Minibinder edits against an importin N-terminal domain-containing protein

The binder covered a mostly helical surface of the target, an importin N-terminal domain-containing protein from jawed vertebrates. Leucine, isoleucine and tryptophan side chains made much of this surface hydrophobic, with acidic and basic residues set among them.

Target sequence: MPAIMTMLADHAARQLLDFSQKLDINLLDNVVNCLYHGEGAQQRMAQEVLTHLKEHPDAWTRVDTILEFSQNMNTKYYGLQILENVIKTRWKILPRNQCEVVKHRKQSM

Starting minibinder, 92 residues: SKKKKKKKKKEEEEEEEEDEEEEGTSEFLLRILKYTLEILKEMKKVNIKRYFRYLKRFLKLFDAVDDDELSEEVKELFKKQEIKLELELKNN

Folding the sequences together gives this model.
Amino acid sequence: MPAIMTMLADHAARQLLDFSQKLDINLLDNVVNCLYHGEGAQQRMAQEVLTHLKEHPDAWTRVDTILEFSQNMNTKYYGLQILENVIKTRWKILPRNQCEVVKHRKQSM
Amino acid sequence: SKKKKKKKKKEEEEEEEEDEEEEGTSEFLLRILKYTLEILKEMKKVNIKRYFRYLKRFLKLFDAVDDDELSEEVKELFKKQEIKLELELKNN
């Protein structure tokens, strides 16, 4: 595998799996495209990254961004898979955290 | 007129506080589910069978989730679309 492809895979994994940063939707679209249109090592890398992301406990926090901003329908379908997995496995244990809901009021004082 | 204005503003602030306090993770997910329906409608334009499959999958998931906070509104929106599609597929 070329060294450039290995470094791209490391970059994609680091960026997409780092939930402390905003989602790079263009990078996600590129990885999804590698899954559907790549060959060999590109496809394996894409599948590995996307599987780890989908199984990540915080993946649900990305779904609204994916569905709203991706320009790639296959990426949106991937977002739906995350949502299905969250509903099936984590719905009752998701934080019912008022911090996520208690936003600044639009009419803040 | 000032009296009405002040009273109206106070009630709106109280309602928003209660809404924000009640808007938990389930409200966030309900918003995502409404986005999901919009995406499924776009999917219908290009792959009607996949659209139907996803509608059924989500309705099945909703039946499996025992959660008071899952809005009946969202369930009805998905059910309405499934019924509509079943009629369309039967006629073709």

All structures were modelled, and every effect on binding was judged by computation rather than measured. Each trial was made on the best design so far, called the parent, and compared with it.

At the start, the binder's first helix ran from the target's Trp60 and Pro95, past Asp64 and Leu67, to Tyr77. Its second helix lay along the target's Leu80, Glu84, Ile87 and Trp91.

Trial 1, L40A, was predicted to diminish binding. The binder's Leu40, in the first helix, had only grazed the target's Leu80. The alanine variant could not be placed on the target with confidence, so its contacts offered no explanation. The leucine may have supported the binder's own fold.

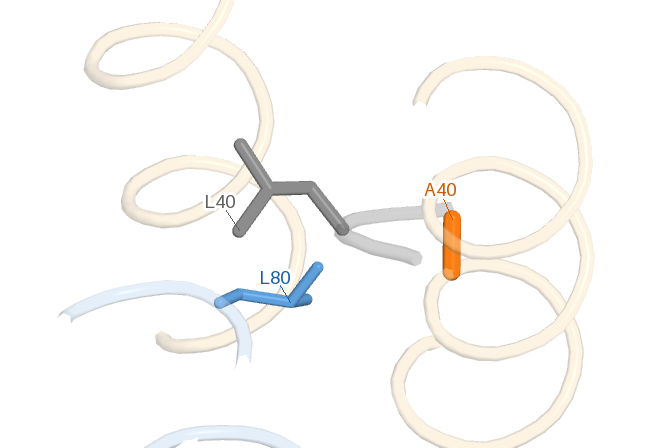
L40A beside the target's Leu80, with the old side chain in gray, the new one in orange and the target in blue. Only one of the repeated predictions is pictured each time, with dashes for its possible hydrogen bonds; only those that persist from model to model count as bonds in the text.

In trial 2, F28R raised predicted affinity sharply. Phe28, in the first helix, had rested against the target's Trp60 and Asp64. Arginine kept the Trp60 contact, packed against the target's Thr61, hydrogen-bonded to its backbone and formed a salt bridge with Asp64. A long side chain with a positive tip probably suited this partly aromatic, partly acidic spot better than a nonpolar ring. The F28R design became the parent.

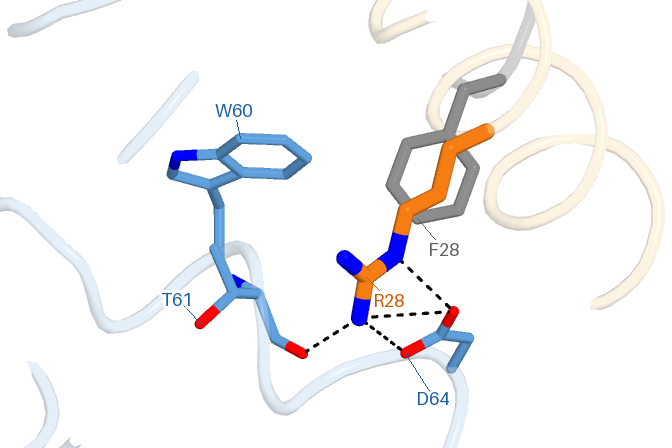
F28R with the target's Trp60, Thr61 and Asp64.

F58M, in trial 3, scored below the parent. From the second helix, Phe58 had covered the target's Leu83, Glu84 and Ile87. Methionine kept the hydrophobic partners but lost Glu84, and the binder shifted, its Tyr54 gaining a hydrogen bond to the backbone of the target's Leu80. The flexible chain seemed to fill the site less well than the broad ring.

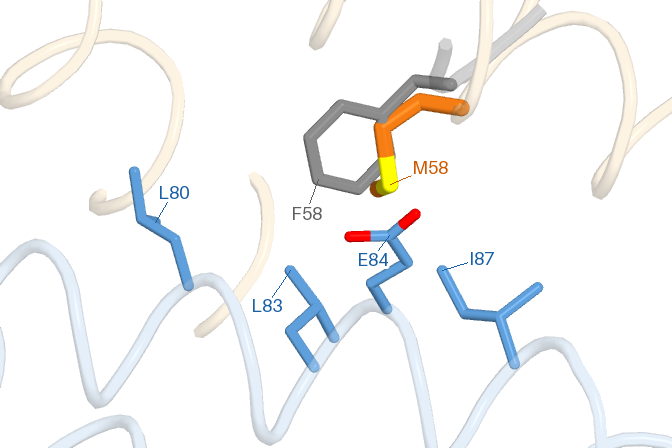
F58M with the target's Leu80, Leu83, Glu84 and Ile87.

Trial 4 combined Y35F and R57F and was predicted to destabilize the complex greatly. In the first helix, Phe35 lay against the target's Leu67 and Glu68, as tyrosine had. In the second, Phe57 merely touched the target's Glu84, with which arginine had formed a salt bridge. The binder moved, and its Phe58 and Leu61 came away from Glu84. Losing the charge pair was a plausible cause, though neither edit was tested alone.

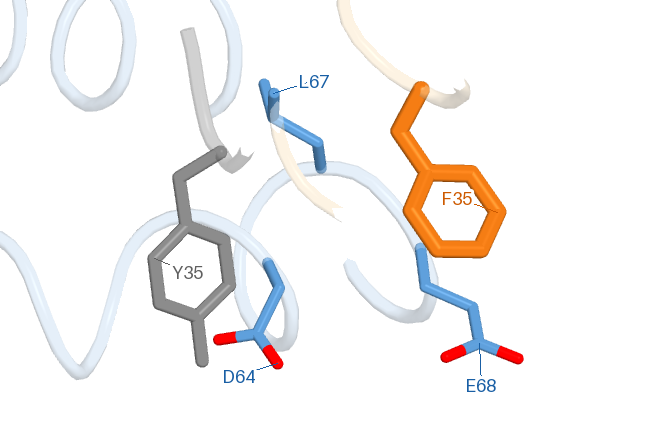
Y35F with the target's Asp64, Leu67 and Glu68, the old binder overlaid on the new pose.

With L29Q in trial 5, predicted affinity fell steeply. Leu29, in the first helix, had nestled among the target's Trp60, Trp91 and Leu94. Glutamine hydrogen-bonded to the backbone of Trp91 and still touched Leu94, but it left Trp60, and the binder's Phe62 lost Trp91. The new bond apparently did not repay the cost of putting a polar amide in a hydrophobic cluster.

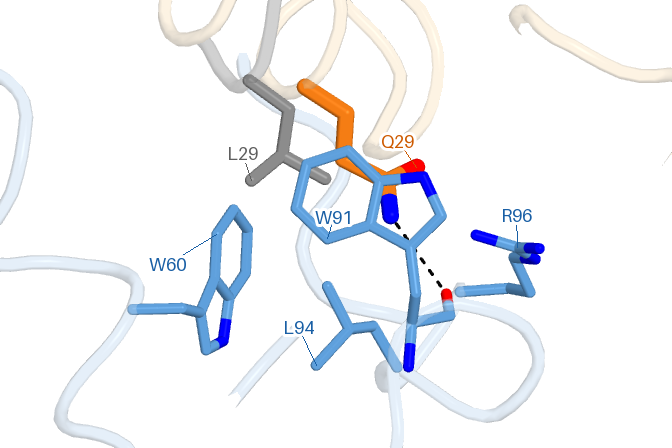
L29Q with the target's Trp60, Trp91, Leu94 and Arg96.

Trial 6, V65L, was expected to enhance affinity. Val65, in the second helix, had reached only the target's Trp91, whereas the longer leucine spanned both Trp91 and Ile87. The binder's Phe62 gave up its contacts with those residues, so leucine may have taken over the patch with a better fit. V65L joined F28R in the parent.

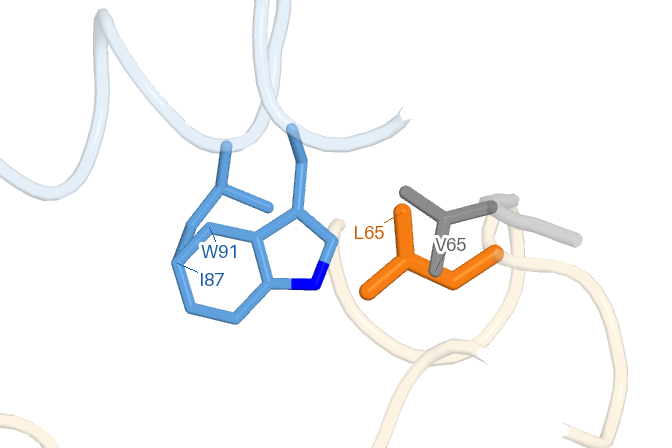
V65L with the target's Ile87 and Trp91.

T25L, in trial 7, scored far below the parent. Thr25, near the start of the first helix, had touched the target's Trp60, Pro95 and Arg96 and hydrogen-bonded to the backbone of Pro95 and Gln98. Leucine reached the target's Trp91 and Leu94 but made none of those bonds. The binder's Leu29 also lost Trp60 and Leu94, and its Leu33 lost Trp91. The bulkier residue probably both removed a polar anchor and crowded its neighbours.

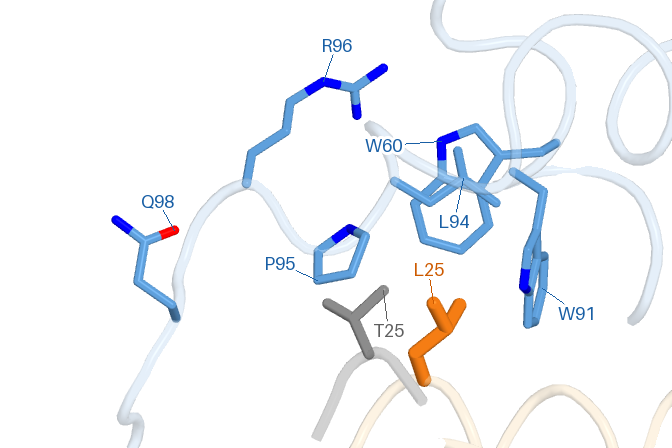
T25L with the target's Trp60, Trp91, Leu94, Pro95, Arg96 and Gln98.

Trial 8 paired T25L with I32M and was predicted to diminish binding. Leu25 again lacked threonine's hydrogen bonds, and the binder's Leu29 and Leu33 lost the same contacts as before. Met32, further along the helix, met the target's Val63, Asp64 and Leu83 just as isoleucine had. The setback was smaller than with T25L alone, so methionine may have softened it, though the contacts did not show how.

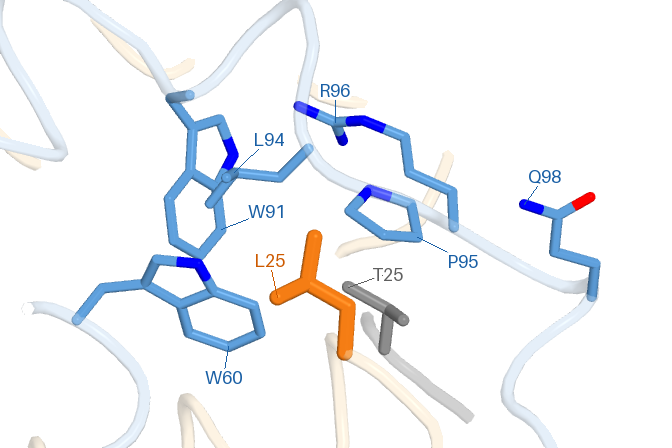
T25L, made alongside I32M, with the target's Trp60, Trp91, Leu94, Pro95, Arg96 and Gln98.

Predicted affinity fell in trial 9, which made E18Q and Y54F. Glu18, in the loop before the first helix, had brushed the target's Lys103, His104 and Arg105, while glutamine held no lasting contact. In the second helix, Tyr54 had lain on the target's Leu80 and Glu84, but phenylalanine met Tyr77 instead. Either the lost charge near a basic stretch or the relocated ring could have been responsible.

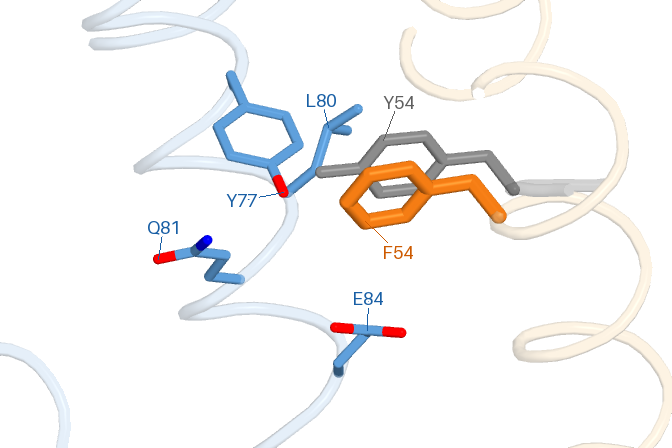
Y54F with the target's Tyr77, Leu80, Gln81 and Glu84.

Y54N and E69I, together in trial 10, were expected to reduce affinity greatly. The short Asn54 made no stable contact where tyrosine had covered the target's Leu80 and Glu84. Ile69, in the third helix, reached the target's Trp91, whereas the parent's glutamate had no steady partner. The binder's Asp67 gained a hydrogen bond to Trp91 and a salt bridge with the target's Arg96, and its Phe62 regained Ile87. As in trial 9, leaving Leu80 and Glu84 may have been costly, but the second edit left that uncertain.

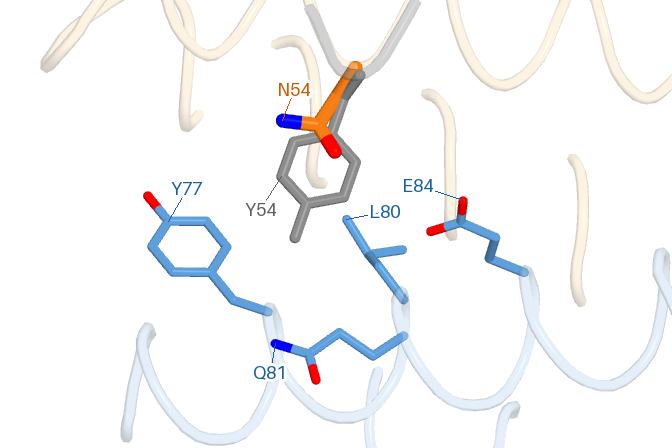
Y54N with the target's Tyr77, Leu80, Gln81 and Glu84.

Trial 11, R31M, was predicted to destabilize the complex severely. Arg31, in the first helix, had packed against the target's Asp64 and formed a salt bridge with it. Uncharged methionine found no steady partner, and the return of the binder's Phe62 to the target's Ile87 did not compensate. Together with F28R, this suggested that positive charge was valuable around Asp64.

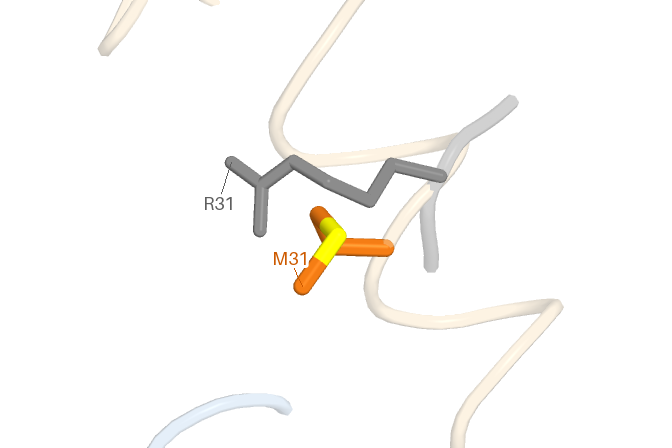
R31M, with the old binder overlaid on the new pose and no target residue near enough to draw.

E20F left predicted affinity essentially unchanged in trial 12. Glutamate and phenylalanine at this binder loop position both leaned on the target's Val101. That such different side chains were interchangeable suggested that the contact contributed little. The edit was not kept.

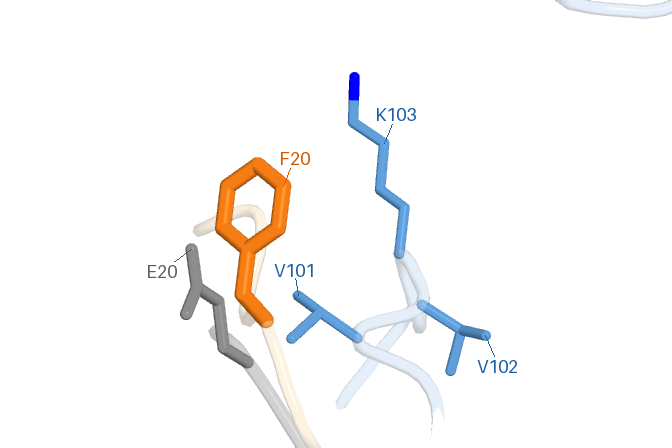
E20F with the target's Val101, Val102 and Lys103.

In trial 13, M43Y scored far below the parent. Met43, late in the first helix, had rested on the target's Tyr77. Tyrosine kept that contact and added the target's Met73 and Leu80, so the contacts did not explain the drop. A large, rigid ring may have fitted less comfortably than a pliable chain.

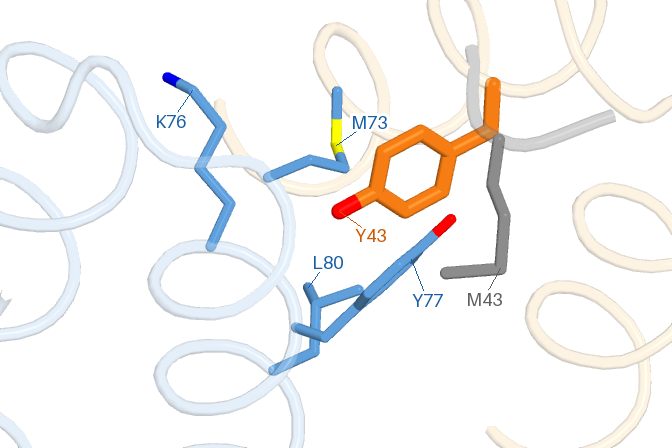
M43Y with the target's Met73, Lys76, Tyr77 and Leu80.

L61M, in trial 14, was predicted to diminish binding substantially. Methionine touched the same target residues as leucine had from the second helix: Glu84, Ile87 and Lys88. The binder shifted, however, and its Leu33, Tyr54 and Phe58 parted from the target's Trp91, Leu80 and Glu84, respectively. Leucine's branched shape may have helped to seat both helices.

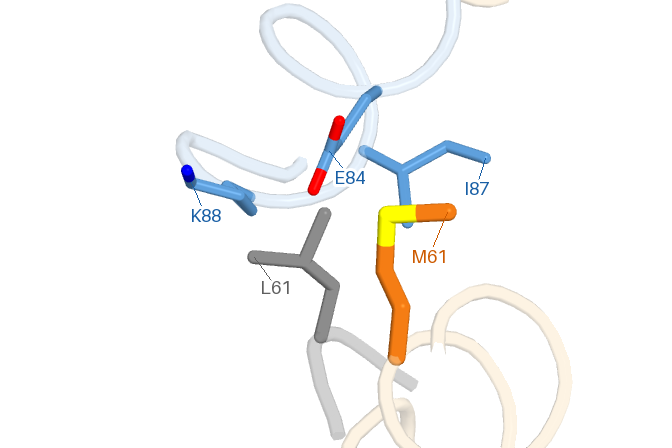
L61M with the target's Glu84, Ile87 and Lys88.

Trial 15 brought together Y35L and I39V and was predicted to boost binding strongly. Both edits put smaller side chains on the first helix. Leu35 kept tyrosine's packing on the target's Asp64, Leu67 and Glu68, without its hydrogen bond to Glu68. Val39 retained the target's Leu67 and Lys76 and added Leu80. The binder's Glu42 now touched the target's Met73 and formed a salt bridge with Lys76, although its Glu23 came near the like-charged Asp64. Less bulk may have let the helix settle closer, but the credit could not be divided between the edits. Both were carried into the parent.

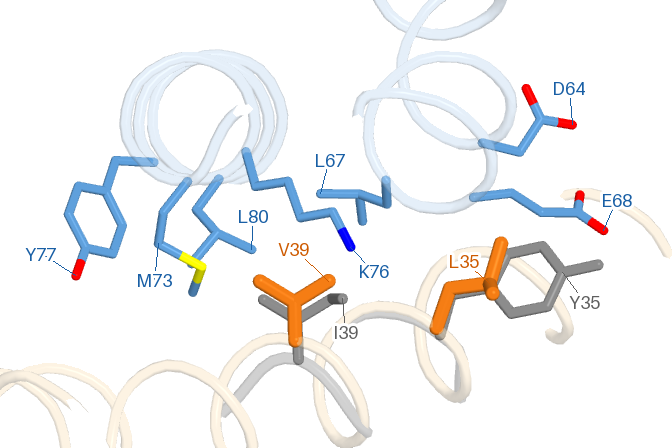
I39V and Y35L with the target's Asp64, Leu67, Glu68, Met73, Lys76, Tyr77 and Leu80.

K6G with A64Y, in trial 16, was expected to reduce affinity. Neither lysine nor glycine at the binder's loop position 6 held on to the target. In the second helix, Tyr64 reached the target's Lys88, where alanine had made no lasting contact. The binder moved, separating its Leu29, Leu33 and Val39 from the target's Leu94, Trp91 and Leu80, respectively. That lost packing may have outweighed the new contact.

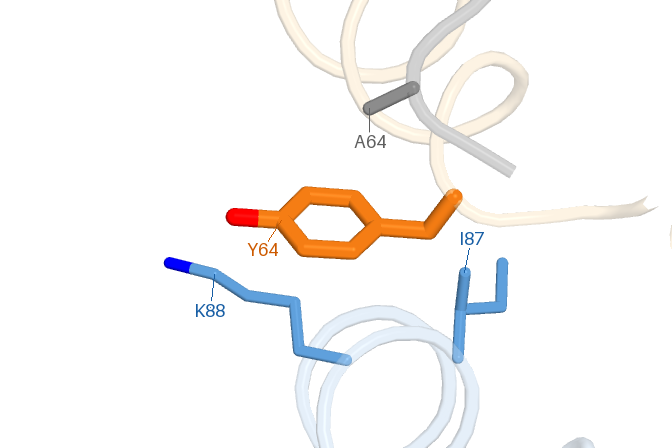
A64Y with the target's Ile87 and Lys88.

Predicted affinity fell sharply with F58I in trial 17. The binder's Phe58 had spanned the target's Leu80, Leu83, Glu84 and Ile87, while isoleucine only skimmed Glu84 and Ile87. In the shifted complex, the binder's Val39 left Leu80 and its Asp68 lost a hydrogen bond to the target's Trp91. Its Phe62 regained Ile87 and its Glu23 moved away from the target's Asp64, but these did not make up the loss. As with F58M, a smaller hydrophobic residue seemed unable to replace the ring.

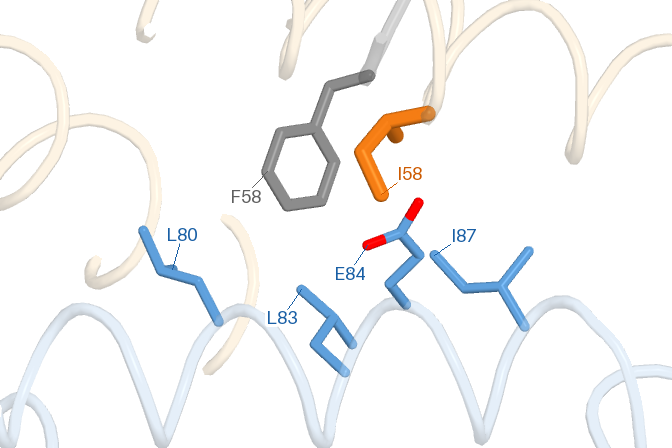
F58I with the target's Leu80, Leu83, Glu84 and Ile87.

Trial 18, E18Y with L40I, scored below the parent. Where the binder's Glu18 had grazed the target's His104, tyrosine lay against Lys103 and Arg105, and nearby loop residues gained backbone hydrogen bonds to the target. Ile40, like leucine, scarcely met the target's Leu80, while the binder's Phe58 lost Glu84. The extra loop contacts brought no net benefit, and the cost could not be assigned to either edit.

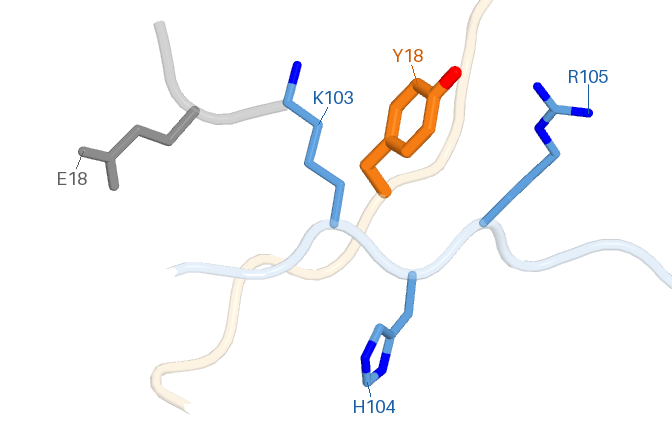
E18Y with the target's Lys103, His104 and Arg105, the old binder overlaid on the new pose.

In trial 19, E21V and A64Y were predicted to destabilize the complex. The binder's loop position 21 traded a faint contact with the target's Arg105 for an equally faint one with Val102. Tyr64 packed against the target's Ile87 and Lys88, but the binder shifted, its Val39 leaving the target's Leu80 and its Asp68 and Leu70 leaving Trp91. The resemblance to trial 16 pointed to the tyrosine, although A64Y was never tried alone.

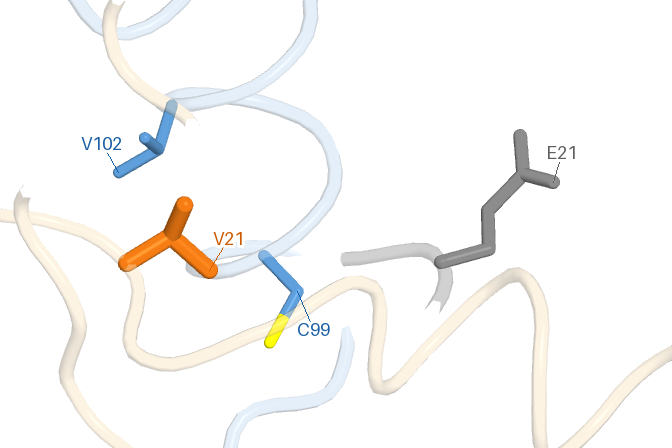
E21V with the target's Cys99 and Val102, the old binder overlaid on the new pose.

The best design overall came from trial 15 and carried F28R, Y35L, I39V and V65L. It scored far above the starting binder, and its interface was modelled with confidence.

Final sequence: SKKKKKKKKKEEEEEEEEDEEEEGTSERLLRILKLTLEVLKEMKKVNIKRYFRYLKRFLKLFDALDDDELSEEVKELFKKQEIKLELELKNN

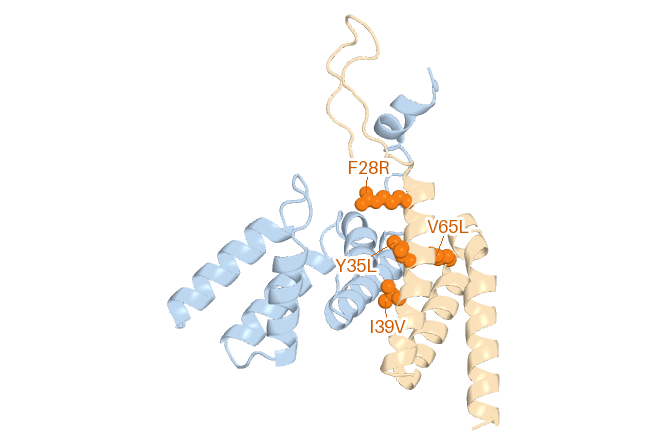
The final complex, with the target in pale blue, the binder in pale orange and the side chains changed from the start as orange spheres.

The predictions favored a binder whose first two helices carried the interface. On the first, they favored arginine at positions 28 and 31, facing the target's Asp64, and a small hydrogen-bonding threonine at 25, beside the target's Pro95. Position 29 did better with leucine than with a polar residue against the target's Trp60, Trp91 and Leu94. Leucine at 35 and valine at 39 were favored as a pair over the target's Leu67, with the binder's Glu42 meeting the target's Lys76, and position 43 preferred methionine to tyrosine.

On the second helix, the predictions favored phenylalanine at 58 and leucine at 61 and 65, covering the target's hydrophobic strip from Leu80 to Trp91. Keeping the binder's Tyr54 on the target's Leu80 and its Arg57 paired with Glu84 also looked useful, though that evidence came only from combined edits.

The changes to avoid were removing the positive charge at binder position 31, shrinking 40 or 58, putting methionine at 61, and adding bulk at 25, 43 and probably 64. No trial that edited the binder's N-terminal loop improved predicted binding, and a new contact often failed to help when packing elsewhere along the helices was lost.